The target is a bacterial dTTP/UTP pyrophosphatase.

Target sequence: MLILASGSPRRRELLTQIGVAYMVNPSSYHEESPKKKDPQKYVQDQALGKARDVAQKFPGQWVLGADTIVALDGVMMGKPKNGTAAMEMLRELSGKKHSVYTGIALINDKKEYTKVVETKVWFRHLTDKEIKSYIASGEPLDKAGAYGIQGRAAAFVDKINGSYTNVVGLPLSQVCKLFHKAKVHV

Starting minibinder sequence: EIRRMLRQMEGAPRRQMLENLRQFLGQFQRRFGGDNSRDARRQIRNYERQLLRFARQYFQRYLRQKRARQ

Predicted structure:
């Protein structure tokens, strides 16, 4: 039995899509604000923290933790605190290439496996009218970089180089590779 | 046995357990719905055992936390 240490509906949908049987127990791990540190190390640490928190609650069970961050020119963008912050983030991303990093951690007691996955995403130019309309939808507020590629923001993305599911929030190809490496039967 | 655990639970933990059960049953139906093969029945029993293991661990943690608040 896999336990997903995330409350994200997107991550649940992705695991359901590939037919994985899982239970959900959101992590109580206290999320840190992004710092002046490497985005890869940041998401790795967050994913590990979330998975470890839940793993201690379920000895002998496989736990999957994840964390996603958007980085523009090395500067991390977390979840916007409000619509004004979302507006600022989307203006910064407009017409530019950015990276989406997702850290994944797969843990059973003392066995720990981790991976960080980067995907590059190009936005077309966004008008302020488009950004305001998108924010009014409510989609941005629970997502790193103030957007979710599964929803209406699909219309903002010109191109990606990497894994689409990584941009959604869970790099399914790499998650399955970890399942094989750890010999998890899902 | 899970029904018995639920009767002893209350509040947000009980709601979370019910949510997981509902979600698991949905996953179960999508995967095994209408399949009566011997292989499907074996996998169903395995999944049921795993669900029970999760529920027991969750319930035992709930009881420990409840006692700690007294």
């Amino acid at each position: 039995m896999l336990i997903l240490a995330s409350g994200s509906p997107r991550r649940r949908e992705l695991l359901t899509q590939i037919g994985v049987a899982y239970m959900v127990n959101p992590s109580s791990y206290h999320e840190e604000s992004p710092k002046k540190k490497d985005p890869q190390k940041y998401v790795q640490d967050q994913a590990l923290g979330k998975a470890r928190d839940v793993a201690q609650k379920f000895p002998g069970q496989w736990v999957l933790g994840a964390d996603t961050i958007v980085a523009l020119d090395g500067v991390m963008m977390g979840k916007p605190k409000n619509g004004t912050a979302a507006m600022e983030m989307l203006r910064e991303l407009s017409g530019k290439k950015h990276s989406v990093y997702t850290g994944i951690a797969l843990i059973n007691d003392k066995k720990e496996y981790t991976k960080v996955v980067e995907t590059k995403v190009w936005f077309r130019h966004l008008t302020d009218k488009e950004i305001k309309s998108y924010i009014a939808s409510g989609e941005p507020l629970d997502k790193a970089g103030a957007y979710g590629i599964q929803g209406r923001a699909a219309a903002f993305v010109d191109k990606i180089n990497g894994s689409y599911t990584n941009v959604v929030g869970l790099p399914l190809s790499q998650v399955c590779k970890l399942f094989h490496k750890a010999k998890v039967h899902v | 046995e899970i029904r018995r655990m639920l009767r002893q639970m209350e509040g947000a933990p009980r709601r979370q357990m019910l949510e997981n059960l509902r979600q698991f049953l949905g996953q179960f139906q999508r995967r095994f719905g209408g399949d009566n093969s011997r292989d499907a029945r074996r996998q169903i029993r395995n999944y049921e055992r795993q669900l029970l293991r999760f529920a027991r661990q969750y319930f035992q943690r709930y009881l420990r936390q409840k006692r700690a608040r007294q």

All structures and binding outcomes described here are computational estimates, and none has been measured.

The first trial, Leu51Ile in helix 3 of the binder, is predicted to be neutral. Leucine rests against target Met23, and isoleucine does the same. The two side chains are equal in size and differ in where they branch, so this contact appears not to depend on an exact shape. The starting design remains the parent, the best design so far and the one on which the next mutation is made.

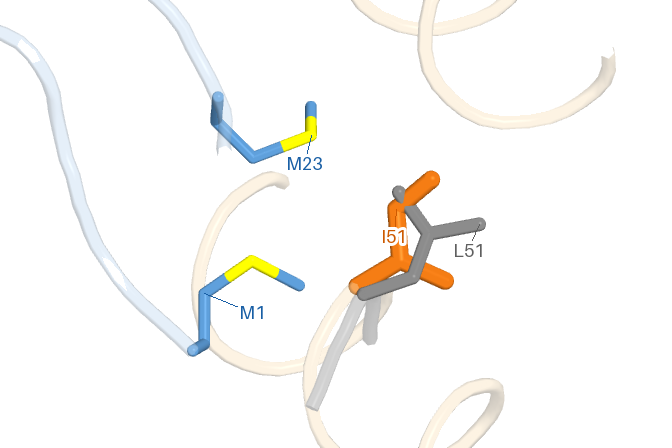
Leu51Ile, with the old binder side chain in gray, the new one in orange, and target Met1 and Met23 in blue. Only one of the repeated predictions is pictured each time, with dashes for its possible hydrogen bonds; the text counts only contacts that most of the models share.

In helix 2, Phe24Tyr leaves predicted binding about the same. Either ring lies against target Met1 and Met23, whose flexible, sulfur-containing side chains generally pair well with aromatic faces. The added hydroxyl finds no hydrogen-bond partner on the target and seems merely to be tolerated. The parent keeps Phe24.

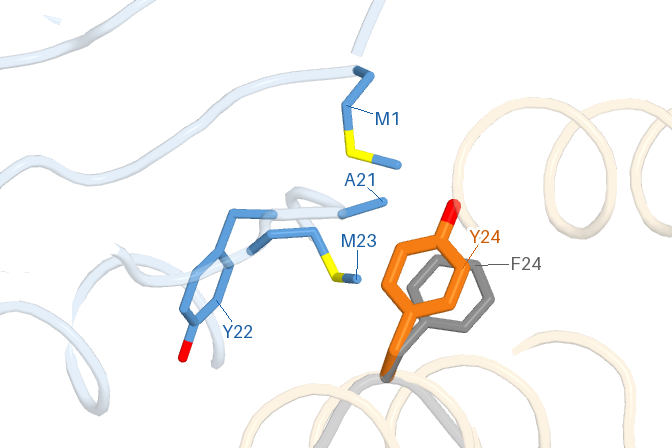
Phe24Tyr beside target Met1, Ala21, Tyr22 and Met23.

Gln23Asn, also in helix 2, is predicted to be neutral. The glutamine leans on target Tyr22 and hydrogen-bonds to it, whereas asparagine, one methylene shorter, holds no lasting contact with the target. Elsewhere, binder Gln57 gains packing against target Gln61. Either that gain offsets the loss or the Tyr22 contact contributes little. The mutation is not kept.

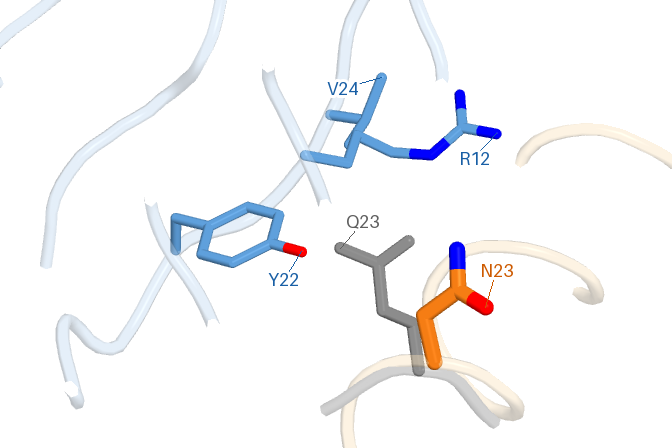
Gln23Asn with target Arg12, Tyr22 and Val24.

With Arg61Glu in helix 3, the design is predicted to bind better. Arginine lies against target Lys57, bringing two positive charges close together. Glutamate preserves the contact and reverses the charge on the binder's side. No salt bridge appears in the model, so relief of repulsion is the likeliest source of the gain. This variant becomes the parent.

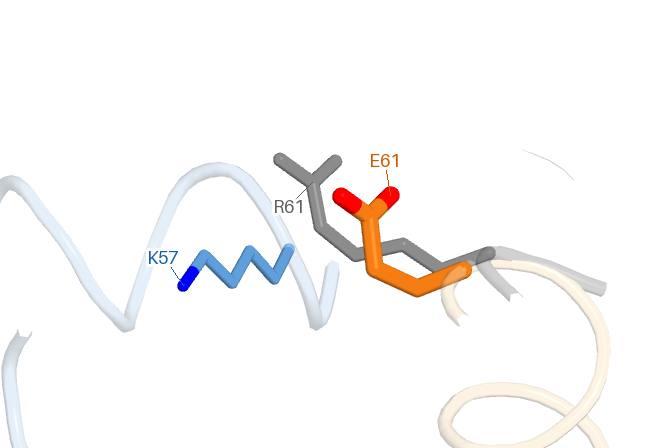
Arg61Glu next to target Lys57.

The helix 3 mutation Phe54Leu is predicted to be strongly deleterious. The phenylalanine ring spans a hydrophobic patch formed by target Ile3 and Met23, both in strands, and Phe58, in a loop. With leucine, the binder can no longer be placed reliably on the target. A smaller aliphatic side chain probably cannot bridge these residues as the broad ring does. Phe54 stays.

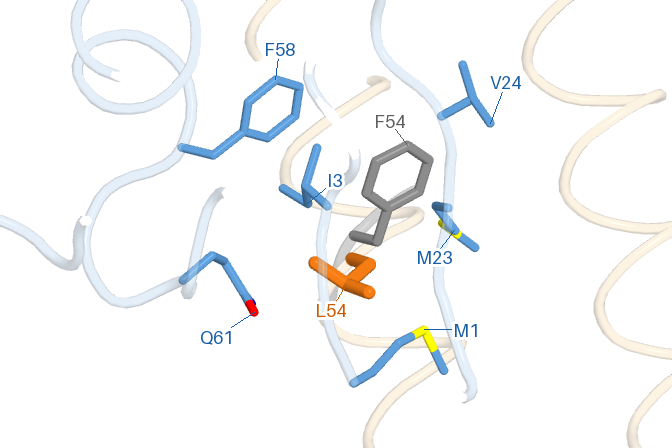
Phe54Leu among target Met1, Ile3, Met23, Val24, Phe58 and Gln61.

The Asn20Glu variant, altered in helix 2, is predicted to bind worse. Asparagine fits against target Met23 and Val24 and hydrogen-bonds to the Val24 backbone. Glutamate retains the Val24 interactions and forms a salt bridge with target Arg12, but it leaves Met23. Meanwhile, binder Glu19 loses its own salt bridge to Arg12, and binder Gln23 gives up its packing and backbone hydrogen bond at target Tyr22 to lie against Arg12. The new ion pair thus seems only to displace an existing one while unsettling its neighbors, and an added contact between binder Phe54 and target Met1 does not compensate. The parent is unchanged.

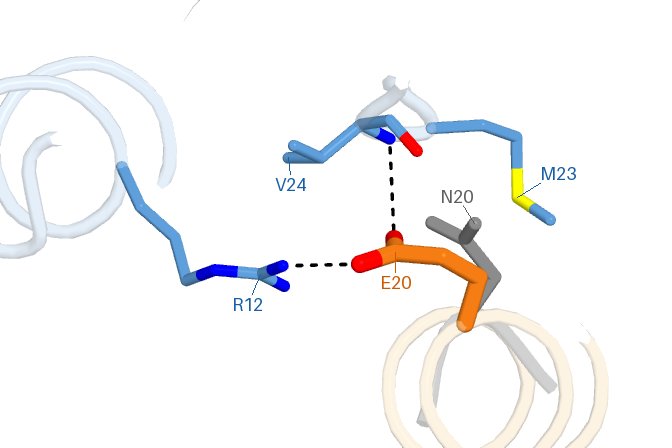
Asn20Glu with target Arg12, Met23 and Val24.

Gln16Phe, a turn earlier in helix 2, is predicted to be deleterious. Glutamine only grazes target Val24, Asn25 and Pro26. The phenylalanine variant yields no dependable bound arrangement, so there are no new contacts to interpret, although the rigid ring may be too bulky for this spot. The mutation is dropped.

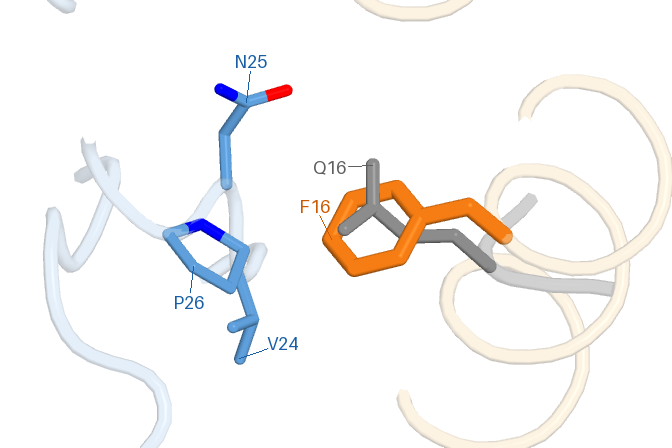
Gln16Phe near target Val24, Asn25 and Pro26.

Predicted binding is essentially unchanged by Gln27Val in helix 2. Glutamine touches target Tyr22 and hydrogen-bonds to its backbone. Valine has no polar group for such a bond and settles against target Ala21, while binder Arg53 gains a hydrogen bond to the backbone of target Pro59. The gains and losses appear to cancel, suggesting that position 27 need not be polar. Gln27 remains in the parent.

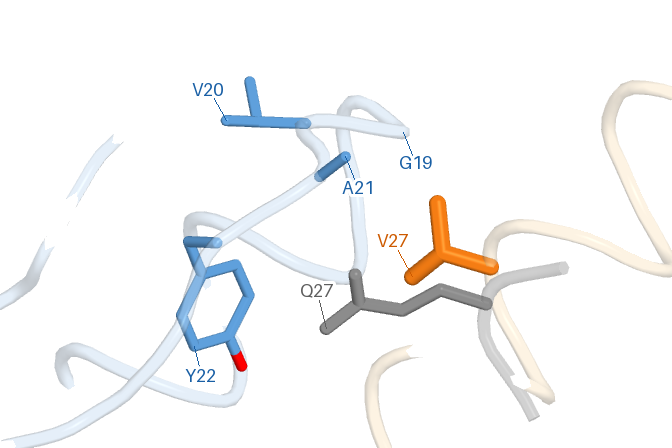
Gln27Val alongside target Gly19, Val20, Ala21 and Tyr22.

Tyr58Gln in helix 3 gives a design that is predicted to bind worse. Tyrosine sets its ring against target Phe58. Glutamine still reaches that residue and adds a hydrogen bond to target Asn25. In addition, binder Gln16 comes to rest on target Val24 and Pro26, and binder Gln23 gains a hydrogen bond to target Tyr22. These added contacts do not account for the decline. Plausibly, the aromatic pairing is worth more than polar bonds that must compete with water. Tyr58 is retained.

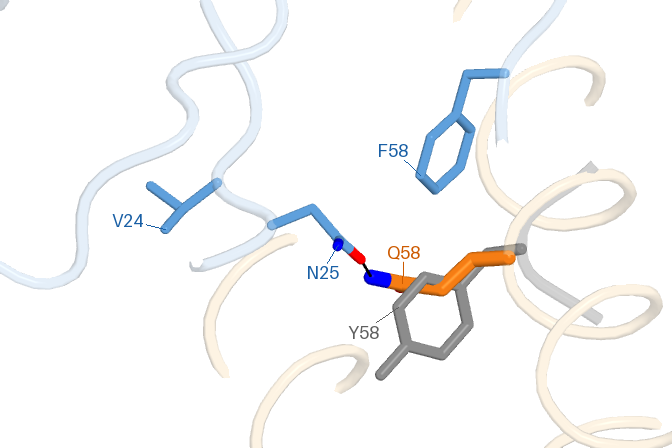
Tyr58Gln with target Val24, Asn25 and Phe58.

Gln16Leu is predicted to be beneficial. Where glutamine skims the surface, leucine makes steady contact with target Val24 and Pro26. Both are nonpolar, and a medium-sized aliphatic side chain can probably cover them without the crowding suspected for phenylalanine. Leu16 is carried forward together with Glu61.

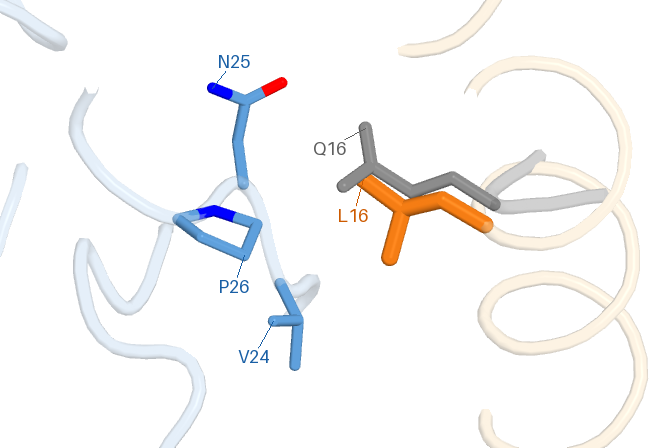
Gln16Leu beside target Val24, Asn25 and Pro26.

With Gln27Phe, the design is predicted to bind much better. In the parent, glutamine contacts target Ala21 and hydrogen-bonds to the backbone of target Tyr22. Phenylalanine gives up that bond and lies across Val20 and Ala21 in the adjoining target loop. Valine at this position reaches only Ala21 and is neutral, so the gain probably reflects the ring's wider coverage of nonpolar surface more than hydrophobicity alone. Phe27 joins the parent.

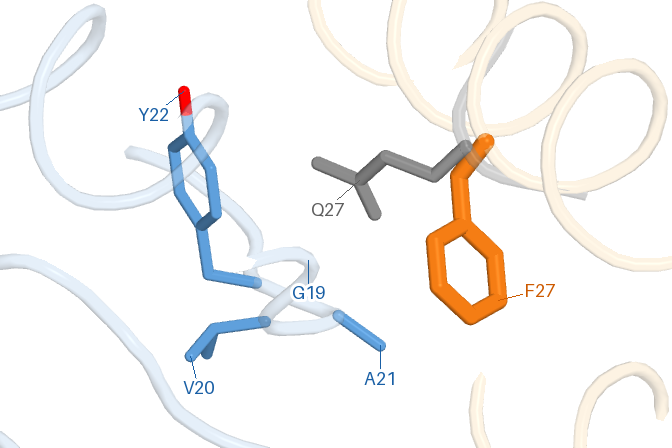
Gln27Phe with target Gly19, Val20, Ala21 and Tyr22.

Asn20Leu is predicted to be highly deleterious, and the variant has no trustworthy placement on the target. Leucine resembles asparagine in shape but lacks the amide that bonds to the backbone of target Val24. It might cover that polar backbone without satisfying it, a cost that hydrophobic contact with target Met23 would not necessarily repay. The parent keeps Asn20.

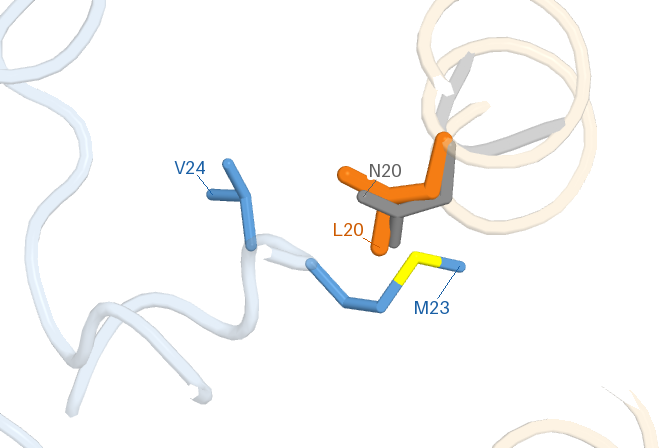
Asn20Leu, with the variant superimposed on the parent's pose, beside target Met23 and Val24.

In helix 3, Arg53Asn is predicted to have little effect. The long arginine side chain reaches target Gln61, which the shorter asparagine hardly brushes. Neither this loop contact nor the positive charge seems to matter much, and the mutation is not adopted.

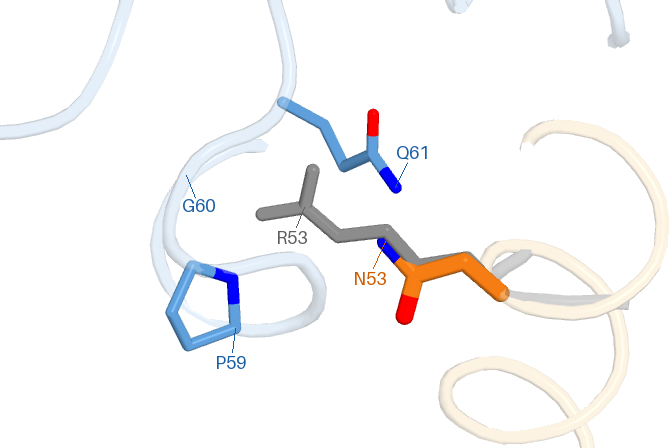
Arg53Asn near target Pro59, Gly60 and Gln61.

The Asn20Ser variant is predicted to bind much worse. Serine still touches target Met23 and hydrogen-bonds to the backbone of target Val24, but it no longer packs against Val24. As with Asn20Glu, binder Glu19 loses its salt bridge to target Arg12, and binder Gln23 loses its bond to the backbone of target Tyr22. New contacts from binder Leu21, Phe54 and Tyr58 to target Met23, Met1 and Asn25, respectively, do not make up the difference. A hydrogen bond alone therefore seems insufficient at position 20, where the length and shape of asparagine may keep helix 2 aligned. Asn20 stays.

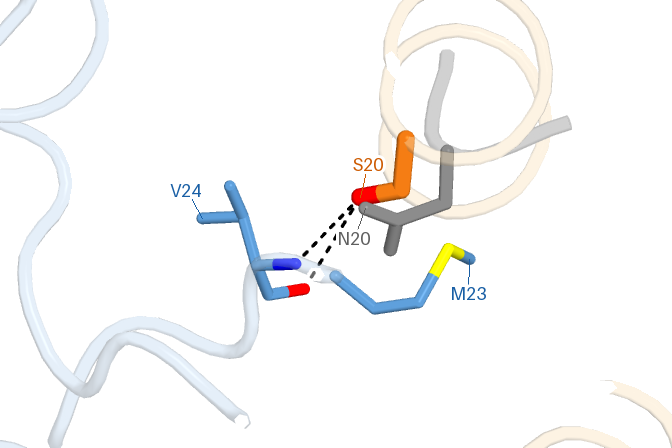
Asn20Ser with target Met23 and Val24.

Phe28Leu in helix 2 is predicted to be beneficial. Neither side chain has a persistent contact with the target, so the interface contacts do not explain the result. Leucine might improve packing within the binder or help to seat the neighboring Phe27, but this is conjecture. The variant becomes the parent.

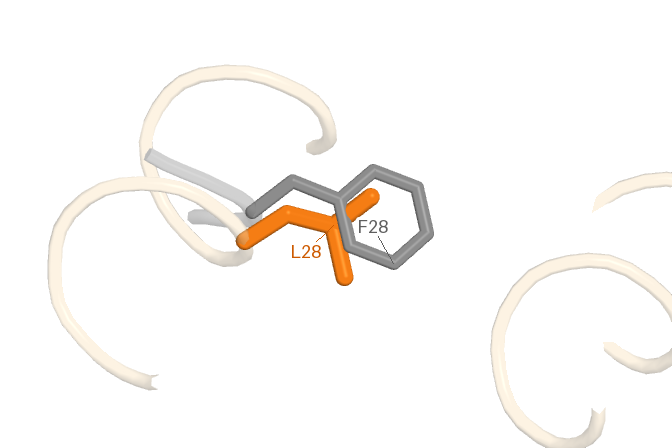
Phe28Leu, with no target residue near enough to be drawn.

With Leu51Thr, the design is predicted to bind about as well as the parent. Threonine is smaller and more polar than leucine, yet it maintains the contact with target Met23. Together with Leu51Ile, this suggests that the position is fairly permissive. Leu51 is left in place.

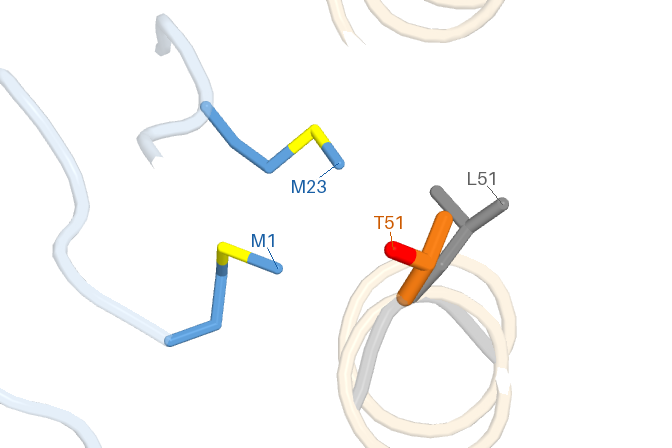
Leu51Thr next to target Met1 and Met23.

Leu16Phe is predicted to be strongly deleterious. In the current parent, leucine rests on target Val24, while phenylalanine touches both Val24 and Pro26, so no lost contact explains the decline. The ring is unfavorable here in two different parents, which supports the inference that its bulk or rigidity hinders the seating of helix 2. Leu16 is kept.

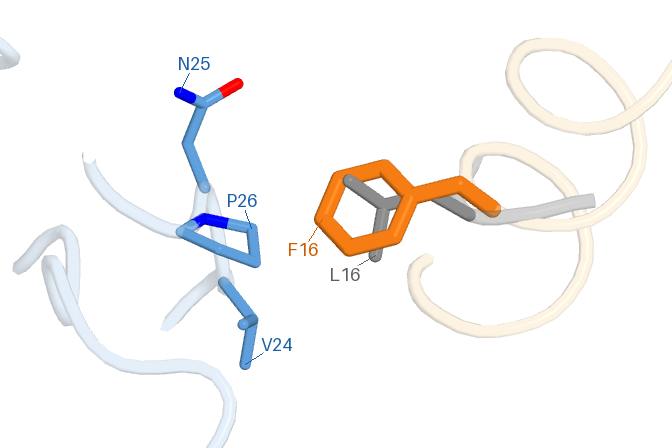
Leu16Phe with target Val24, Asn25 and Pro26.

The best design overall carries Gln16Leu, Gln27Phe, Phe28Leu and Arg61Glu. It is predicted to bind much better than the starting design, and its interface is modelled with confidence.

Final minibinder sequence: EIRRMLRQMEGAPRRLMLENLRQFLGFLQRRFGGDNSRDARRQIRNYERQLLRFARQYFQEYLRQKRARQ

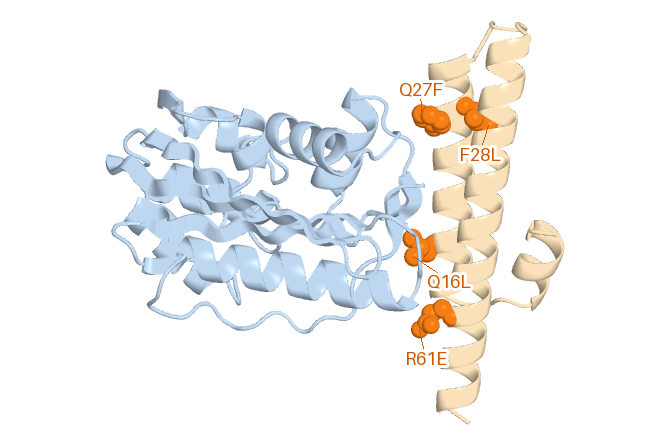
The final complex, with the target in pale blue, the binder in pale orange, and the side chains that differ from the start as orange spheres.

The predictions favor a binder that lays helix 2 along the target from Val20 to Val24 and sets helix 3 over target Met1, Ile3, Met23 and Phe58. On helix 2, they favor asparagine at position 20, where it combines close packing with a hydrogen bond to the backbone of target Val24. On either side of it, nonpolar residues of matched size do best: leucine at 16 against target Val24, and phenylalanine at 27 over target Val20 and Ala21. Leucine is preferred to phenylalanine at 28, apparently for an indirect reason. On helix 3, the predictions favor aromatic rings at 54 and 58, both meeting target Phe58, and glutamate at 61 beside target Lys57.

Binder positions 23, 24, 51 and 53 tolerate the substitutions tried, with no predicted gain. The choices to avoid are glutamate, leucine or serine at 20, phenylalanine at 16, loss of the ring at 54 or 58, and a positive charge facing target Lys57. Additional contacts do not by themselves improve predicted binding, particularly when they come at the expense of aromatic packing or of the polar interactions around binder Asn20.